Q: The target is a BON domain-containing protein from Arthrobacter, possibly just one domain of it, and the binder is a 63-residue minibinder.

Target sequence: MPVQSSDDIDPRLNAVLAATVGPGSLDPDGTIELTVIVDGTIISGSVVSEEAWSRRQKAQISASGEYGAGVAEDAQEARNNPRLEDQVRFIHFLEPVVVSGGNPIRLNATRVDLRNVAAWSIGRLQYGEM

Starting binder: SMTKEELIEELVRRLEELVEAKGGSEAKKKFAEGFRRLLKSNNYTREDLEETFEIGVSVLKNA

The predicted pose of the binder on its target:
């Protein structure tokens, strides 16, 4: 059955993200702390703009020791693919913590498709208060 | 009549005014373009569009 309703993306979450870390945000270095649930997995951390996220990811790629051909291709790809669609489709987590049934795992720069968010709350996941 | 497209344009225009008051015209242009694409990429009801606008205004006023 095709999805033709607003159930694809929570409008409240969309508005919060658009206003805080979206295109045209008044604070280009702004963050918002967010926790989401995607397919039974909890993802929690600092959300940033697509631009800040891309800078962190590029730095992480460079630090991985994979230089040369990949760097040239990444630069060309970035220039050929406008990032506006990424800014409105994804949640850009800087270095989130992920919990999926085991110990928490910290990831490098990670983005989450907004259409897959089953639940969300403002703030970071807190352990130890159970 | 006011279609969803017309409503989206009106809501974007109102947010542009608030962004300009807070940060200037370049920030306004980028915000409006991103917000327009956001609203058009989702099949929102009119009520969802209005709720989204009110939330966006509230966040921007507190920023």
């Amino acid at each position: 059955m095709p999805v033709q309703s607003s159930d694809d993306i929570d409008p409240r979450l969309n508005a919060v993200l658009a206003a805080t870390v979206g295109p045209g945000s008044l604070d280009p270095d702004g963050t918002i702390e967010l926790t989401v649930i995607v397919d039974g997995t909890i993802i929690s951390g600092s959300v940033v703009s697509e631009e800040a996220w891309s800078r962190r990811q590029k730095a992480q790629i460079s630090a991985s020791g994979e230089y040369g051909a990949g760097v040239a291709e990444d630069a060309q790809e970035a220039r050929n693919n406008p990032r506006l669609e990424d800014q409105v489709r994804f949640i850009h987590f800087l270095e989130p913590v992920v919990v999926s049934g085991g110990n928490p795992i910290r990831l490098n720069a990670t983005r989450v498709d907004l259409r897959n968010v089953a639940a969300w709350s403002i703030g970071r996941l807190q352990y130890g208060e159970m | 009549s006011m279609t969803k497209e017309e409503l989206i344009e009106e809501l974007v225009r109102r947010l542009e005014e608030l962004v300009e008051a807070k940060g200037g015209s370049e920030a306004k242009k980028k915000f409006a373009e991103g917000f327009r694409r956001l609203l058009k990429s989702n099949n929102y009801t009119r009520e969802d569009l209005e709720e989204t606008f009110e939330i966006g205004v509230s966040v921007l006023k507190n920023a």

Where do they meet?

A: The site centers on a helical stretch of the target, P11 to T20, and the loops on either side. The binder faces it mainly with helices 2 and 3 and their connecting loop. Every structure and outcome here is a model's prediction, with nothing measured.

Q: Each candidate is built on the incumbent, the best design so far. Does R37V give the target a stronger partner than the starting binder?

A: No, a roughly equivalent one is predicted, so the incumbent stays. In helix 2, R37 lies against target L84 and E85 and forms a salt bridge with E85. Valine keeps both contacts without the charge, and binder A63 gains one with target L26. The salt bridge appears dispensable.

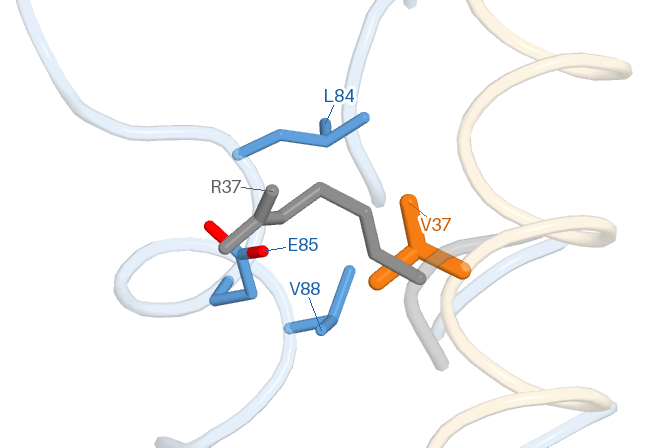
R37V near target L84, E85 and V88, with the old side chain gray, the new one orange and target residues blue. Each close-up shows one of several predicted models, with close polar atoms joined by dashes; the text goes by what most predictions agree on, which may be fewer bonds.

Q: How does binding shift, if at all, with I55K?

A: It is predicted to shift downward. I55, in helix 3, rests against target R12 and A15, whereas the lysine candidate has no reliable placement. A positive charge probably suits neither the nonpolar contact nor the neighboring arginine.

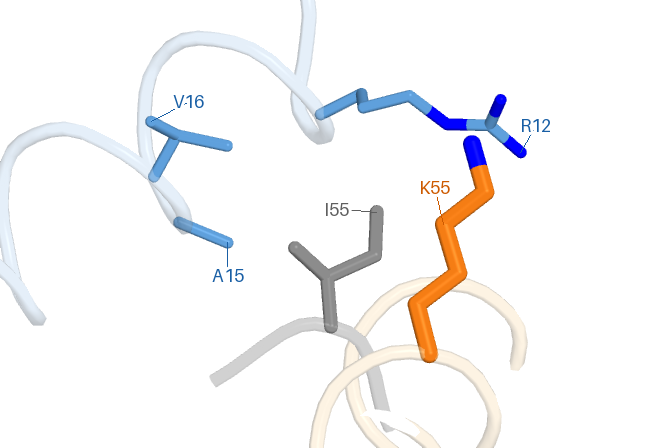
I55K laid onto the earlier design's pose, with target R12, A15 and V16.

Q: Is binding preserved, improved or reduced following Y44F?

A: Reduced, in the prediction. From the binder's loop, Y44 touches target S6 and P11 and hydrogen-bonds to N14 and the backbone of I9. With phenylalanine, the docking becomes uncertain. Only the hydroxyl is removed, which suggests that its hydrogen bonding helps seat the loop.

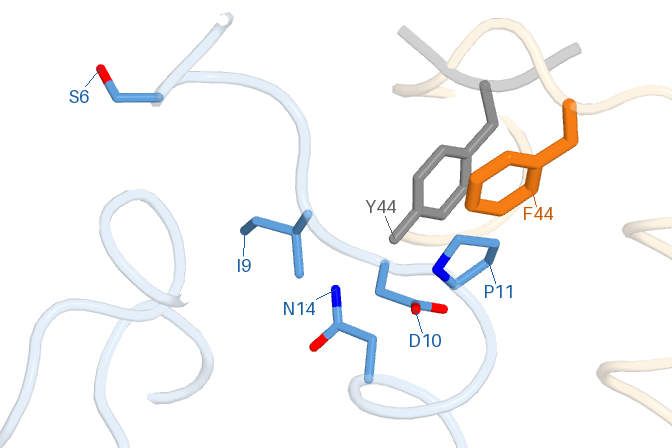
Y44F with target S6, I9, D10, P11 and N14.

Q: Does D48E make a stronger partner than the incumbent?

A: Yes, a stronger one is predicted, and it becomes the incumbent. Both acids contact target P11 from helix 3, but with glutamate the binder shifts, bringing its F35 and L38 against target A15. The extra methylene may let the helices settle better while keeping the charge.

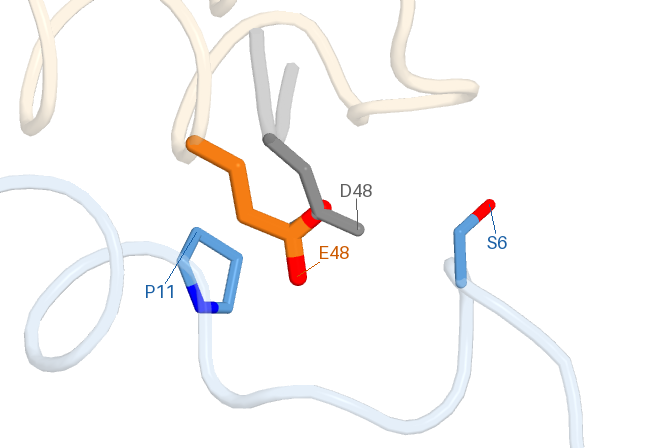
D48E beside target S6 and P11.

Q: Which way, if any, does A27K move binding?

A: Downward, by the model's estimate. A27, in helix 2, only grazes target G24 and L26, and lysine leaves the binder without a dependable pose. A long, charged side chain may crowd that target loop, though such light contacts don't establish the cause.

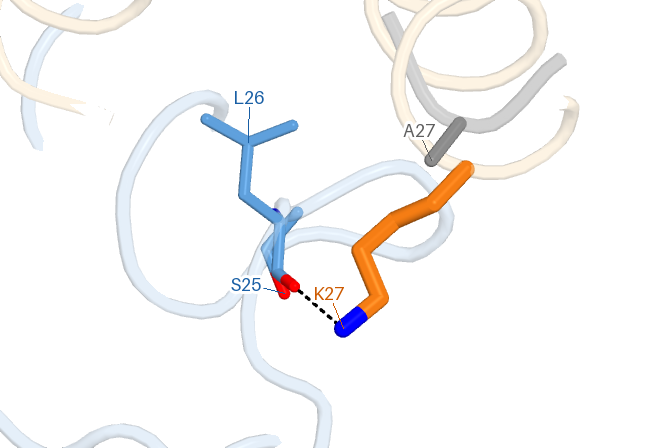
A27K near target S25 and L26.

Q: Does G56Y preserve, improve or reduce binding?

A: It greatly improves predicted binding and is carried forward. Glycine makes no lasting target contact from this spot in helix 3, while tyrosine reaches target A18 and A19. Binder V59 also regains contact with A19, while binder F35 loses target A15 and A19. The small alanines plausibly leave a shallow nonpolar surface that a broad ring can cover.

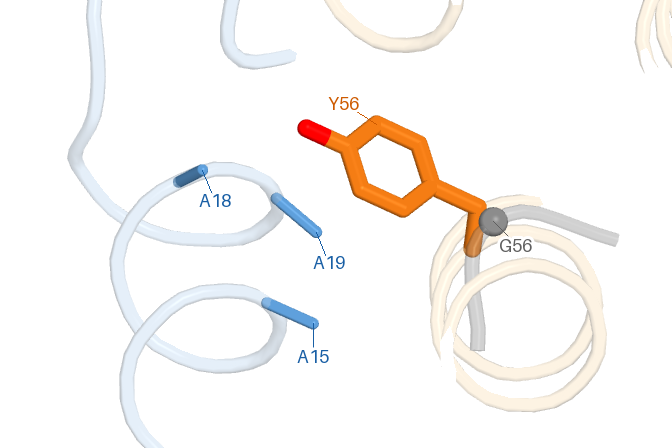
G56Y with target A15, A18 and A19.

Q: Does the target get a stronger partner with Y44E?

A: No, a far weaker one is expected. In the incumbent, Y44 sits against target P11 and hydrogen-bonds to N14. The glutamate candidate cannot be placed with confidence. Glutamate can accept hydrogen bonds but has no ring to lay against proline, so together with Y44F this suggests that both ring and hydroxyl matter.

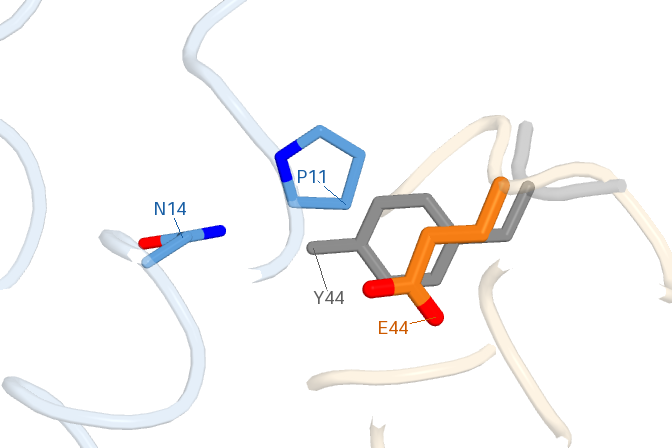
Y44E superimposed on the earlier design's pose, with target P11 and N14.

Q: What shift, if any, comes with E48L?

A: A steep drop in predicted binding. E48 contacts target P11, and leucine gives no trustworthy arrangement of the complex. Since both aspartate and glutamate support docking, a negative charge may be useful here, perhaps because target R12 is nearby, although no salt bridge from E48 is seen.

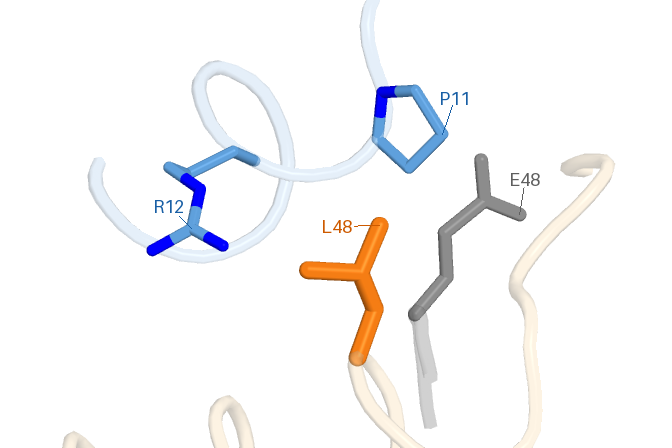
E48L beside target P11 and R12.

Q: Is binding preserved, improved or reduced after N43I?

A: Greatly reduced, according to the model. N43 is a binder loop residue with no persistent target contact, yet isoleucine leaves the pose unresolved. The contacts don't explain this. A branched, nonpolar residue might disturb the loop that presents Y44.

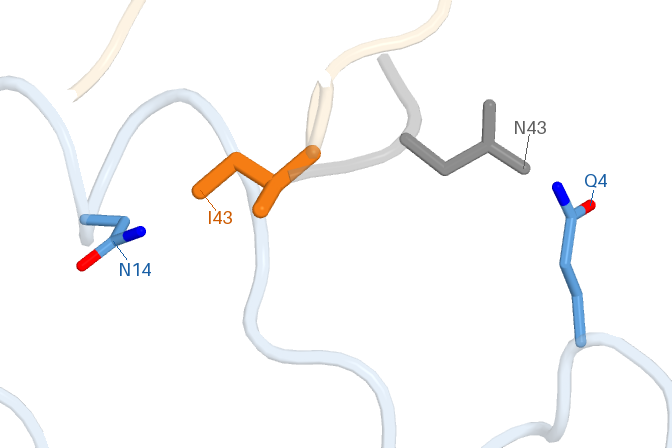
N43I laid onto the earlier design's pose, near target Q4 and N14.

Q: Would Y56L offer a stronger partner?

A: No, the prediction is a much weaker one. Y56 covers target A18 and A19, and with leucine no convincing pose emerges. Being hydrophobic is apparently not enough, as the shorter, branched side chain may lack the ring's reach and flat face.

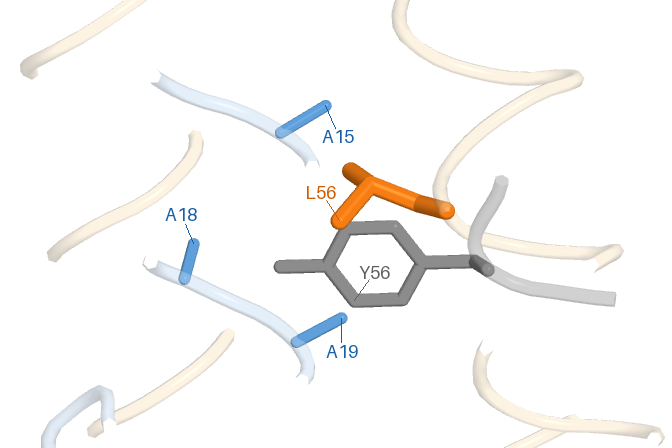
Y56L with target A15, A18 and A19.

Q: How does binding respond to F31Y?

A: Predicted binding shifts upward, making this the incumbent. In helix 2, F31 contacts target A19 and L26. Tyrosine keeps both, adds S25 and forms a backbone-to-backbone hydrogen bond with G24, while binder L38 loses target A15. That bond does not use the new hydroxyl, so the benefit may come from a better fit along the target loop.

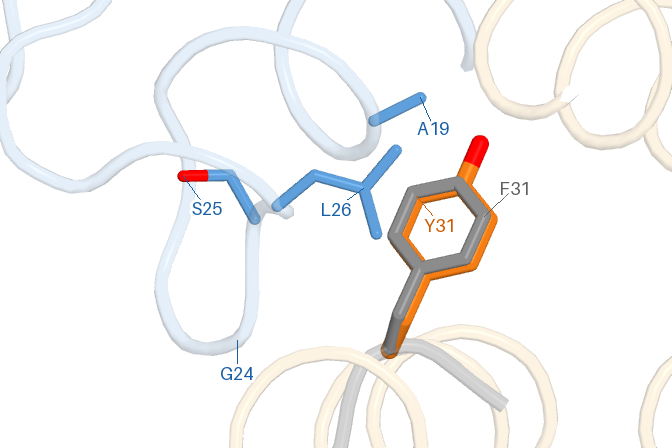
F31Y with target A19, G24, S25 and L26.

Q: Does Y56F leave binding preserved, improved or reduced?

A: Preserved, in the model, and the incumbent keeps its tyrosine. Phenylalanine retains the contacts with target A18 and A19 and adds A15. Set beside glycine and leucine, this points to the aromatic ring as the useful part. The hydroxyl seems optional here, unlike at binder position 44.

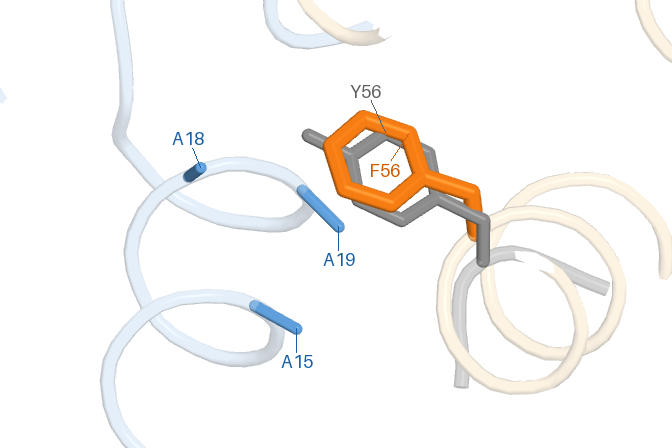
Y56F with target A15, A18 and A19.

Q: Is the N42Q candidate a stronger partner?

A: No, it is computed to be about equivalent and is not adopted. From the binder's loop, N42 brushes target S6 and N14, and glutamine brushes only N14. Lengthening the amide side chain seems to change little at so marginal a contact.

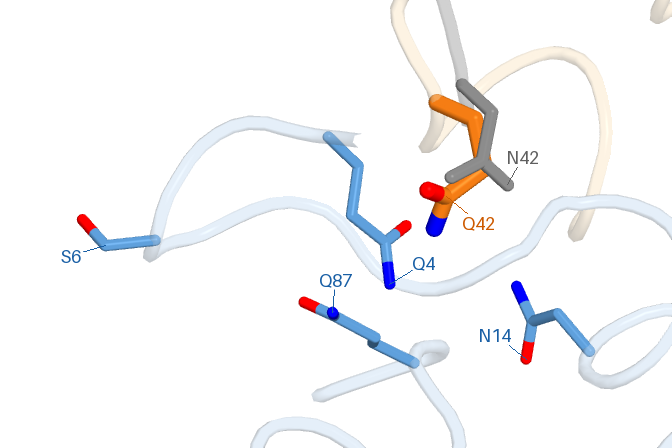
N42Q near target Q4, S6, N14 and Q87.

Q: How does binding shift, if at all, with I55F?

A: Sharply downward, the model predicts. I55 now contacts target R12, A15 and V16, whereas phenylalanine meets V16 and A19. Binder V59 loses target A19 and T20. Binder L38 gains target A15 and binder N42 hydrogen-bonds to target N14, but these do not compensate. The bulkier ring probably lifts the end of helix 3 away.

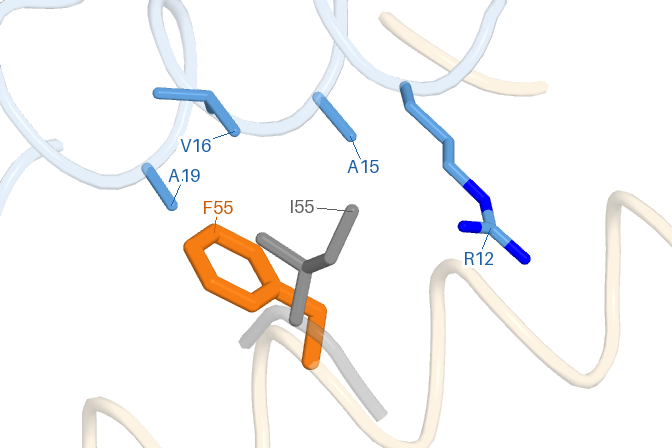
I55F with target R12, A15, V16 and A19.

Q: Is binding preserved, improved or reduced with S41A?

A: Predicted binding is preserved, and the incumbent stands. S41, in helix 2, skims target Q87, while alanine skims D86 instead. The serine hydroxyl appears to contribute little.

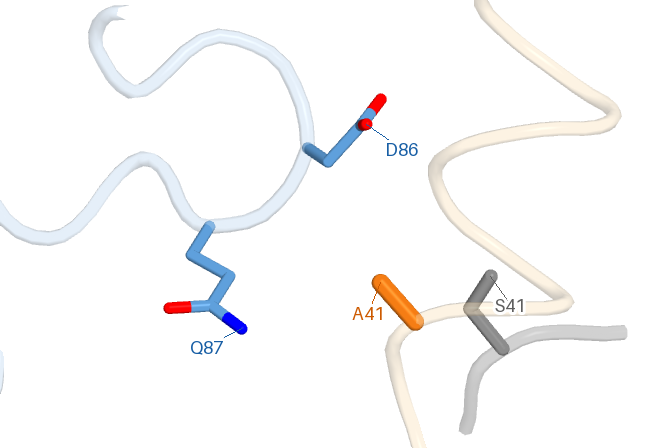
S41A near target D86 and Q87.

Q: Does Y31D give the target a stronger partner?

A: No, a far weaker one is predicted. Y31 lies against target A19, S25 and L26, with its backbone bonded to G24. Aspartate leaves the docking in doubt. It has the same backbone atoms, so the likely trouble is replacing a large ring with a short, charged group beside nonpolar residues.

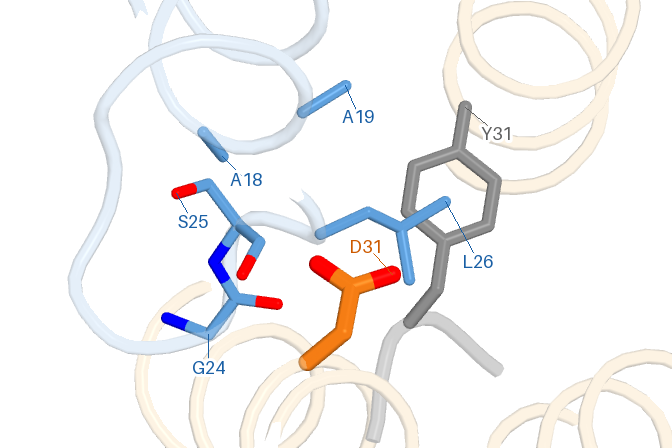
Y31D with target A18, A19, G24, S25 and L26.

Q: Does N43S shift binding either way?

A: It doesn't shift appreciably in the prediction, so asparagine stays. N43 now makes glancing contact with target V3 and S6, and serine does so with Q4 and D7. Given the isoleucine result, the loop may simply prefer a small polar residue here.

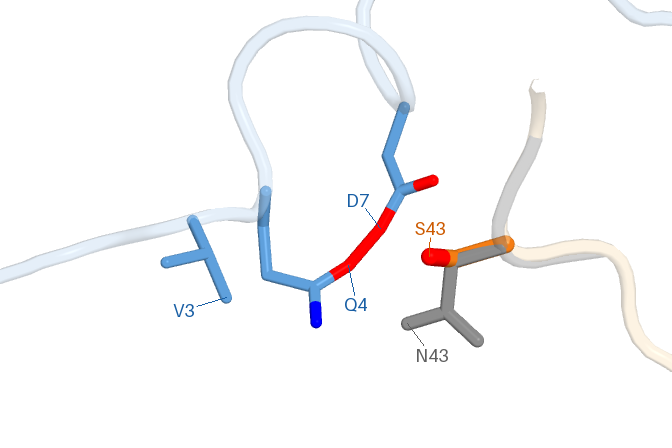
N43S near target V3, Q4 and D7.

Q: Following S41E, is binding preserved, improved or reduced?

A: Preserved, as modelled, with no change of incumbent. Serine's faint contact with target Q87 gives way to a glutamate with no consistent target contact. As with alanine, this suggests a tolerant position at the rim.

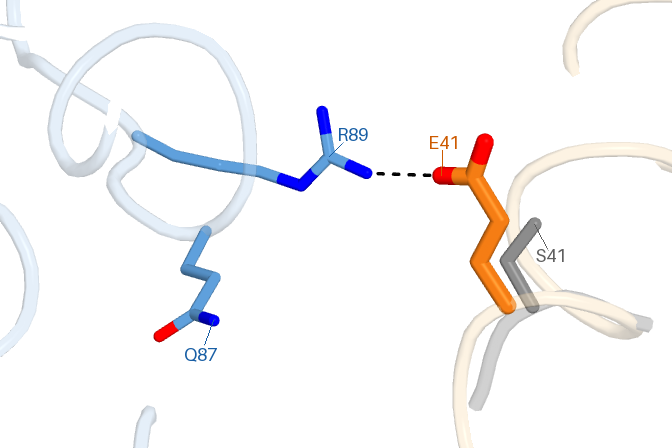
S41E near target Q87 and R89.

Q: Does R36L make a stronger partner than the incumbent?

A: No, a comparable one is expected, and arginine is kept. Neither side chain steadily engages the target from this position in helix 2, which probably explains why removing the charge matters so little.

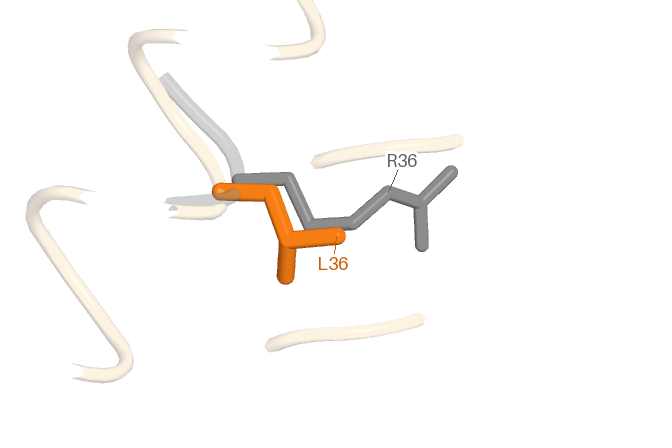
R36L, with no target residue close enough to be drawn.

Q: Which design is best overall?

A: The one carrying D48E+G56Y+F31Y. It is predicted to bind far better than the starting binder, and its interface is modelled with confidence.

Final binder: SMTKEELIEELVRRLEELVEAKGGSEAKKKYAEGFRRLLKSNNYTREELEETFEIYVSVLKNA

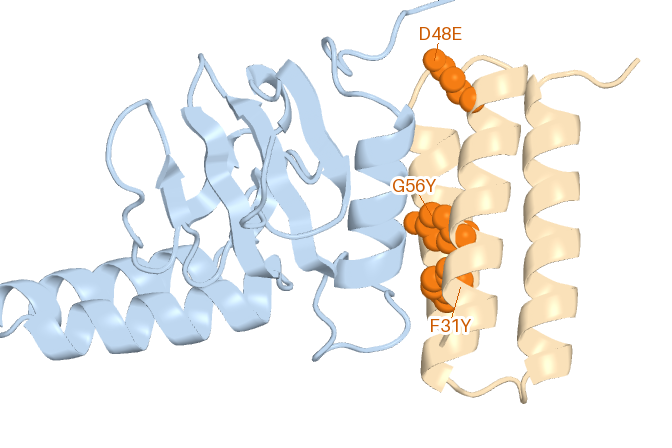
The whole final complex, with the target pale blue, the binder pale orange and the side chains changed by D48E+G56Y+F31Y as orange spheres.

Q: So what does this target want from a binder?

A: The predictions favor a closely fitted, largely nonpolar face against the target helix. Binder T52, I55, Y56 and V59 together cover target A15, V16, A18, A19 and T20. Shape matters position by position: binder 56 does best with an aromatic ring, either tyrosine or phenylalanine, while its neighbor 55 prefers isoleucine to phenylalanine or lysine.

At one end of that face, they favor tyrosine at binder 31 along the target's G24 to L26 loop, where binder K28 and L60 also meet L26. At the other end, they favor tyrosine at binder 44, contacting target P11 and hydrogen-bonding to N14, and an acid at binder 48, preferably glutamate. Nearby, binder E51 rests against target R12.

They disfavor trading the rings at binder 31 or 44 for acids, removing the hydroxyl at 44, and placing leucine at 48 or 56 or lysine at 27. Binder 43 seems best kept small and polar despite its scant contact with the target. The substitutions tried at binder 36, 37, 41 and 42 leave predicted binding about the same, so those positions look the easiest to vary.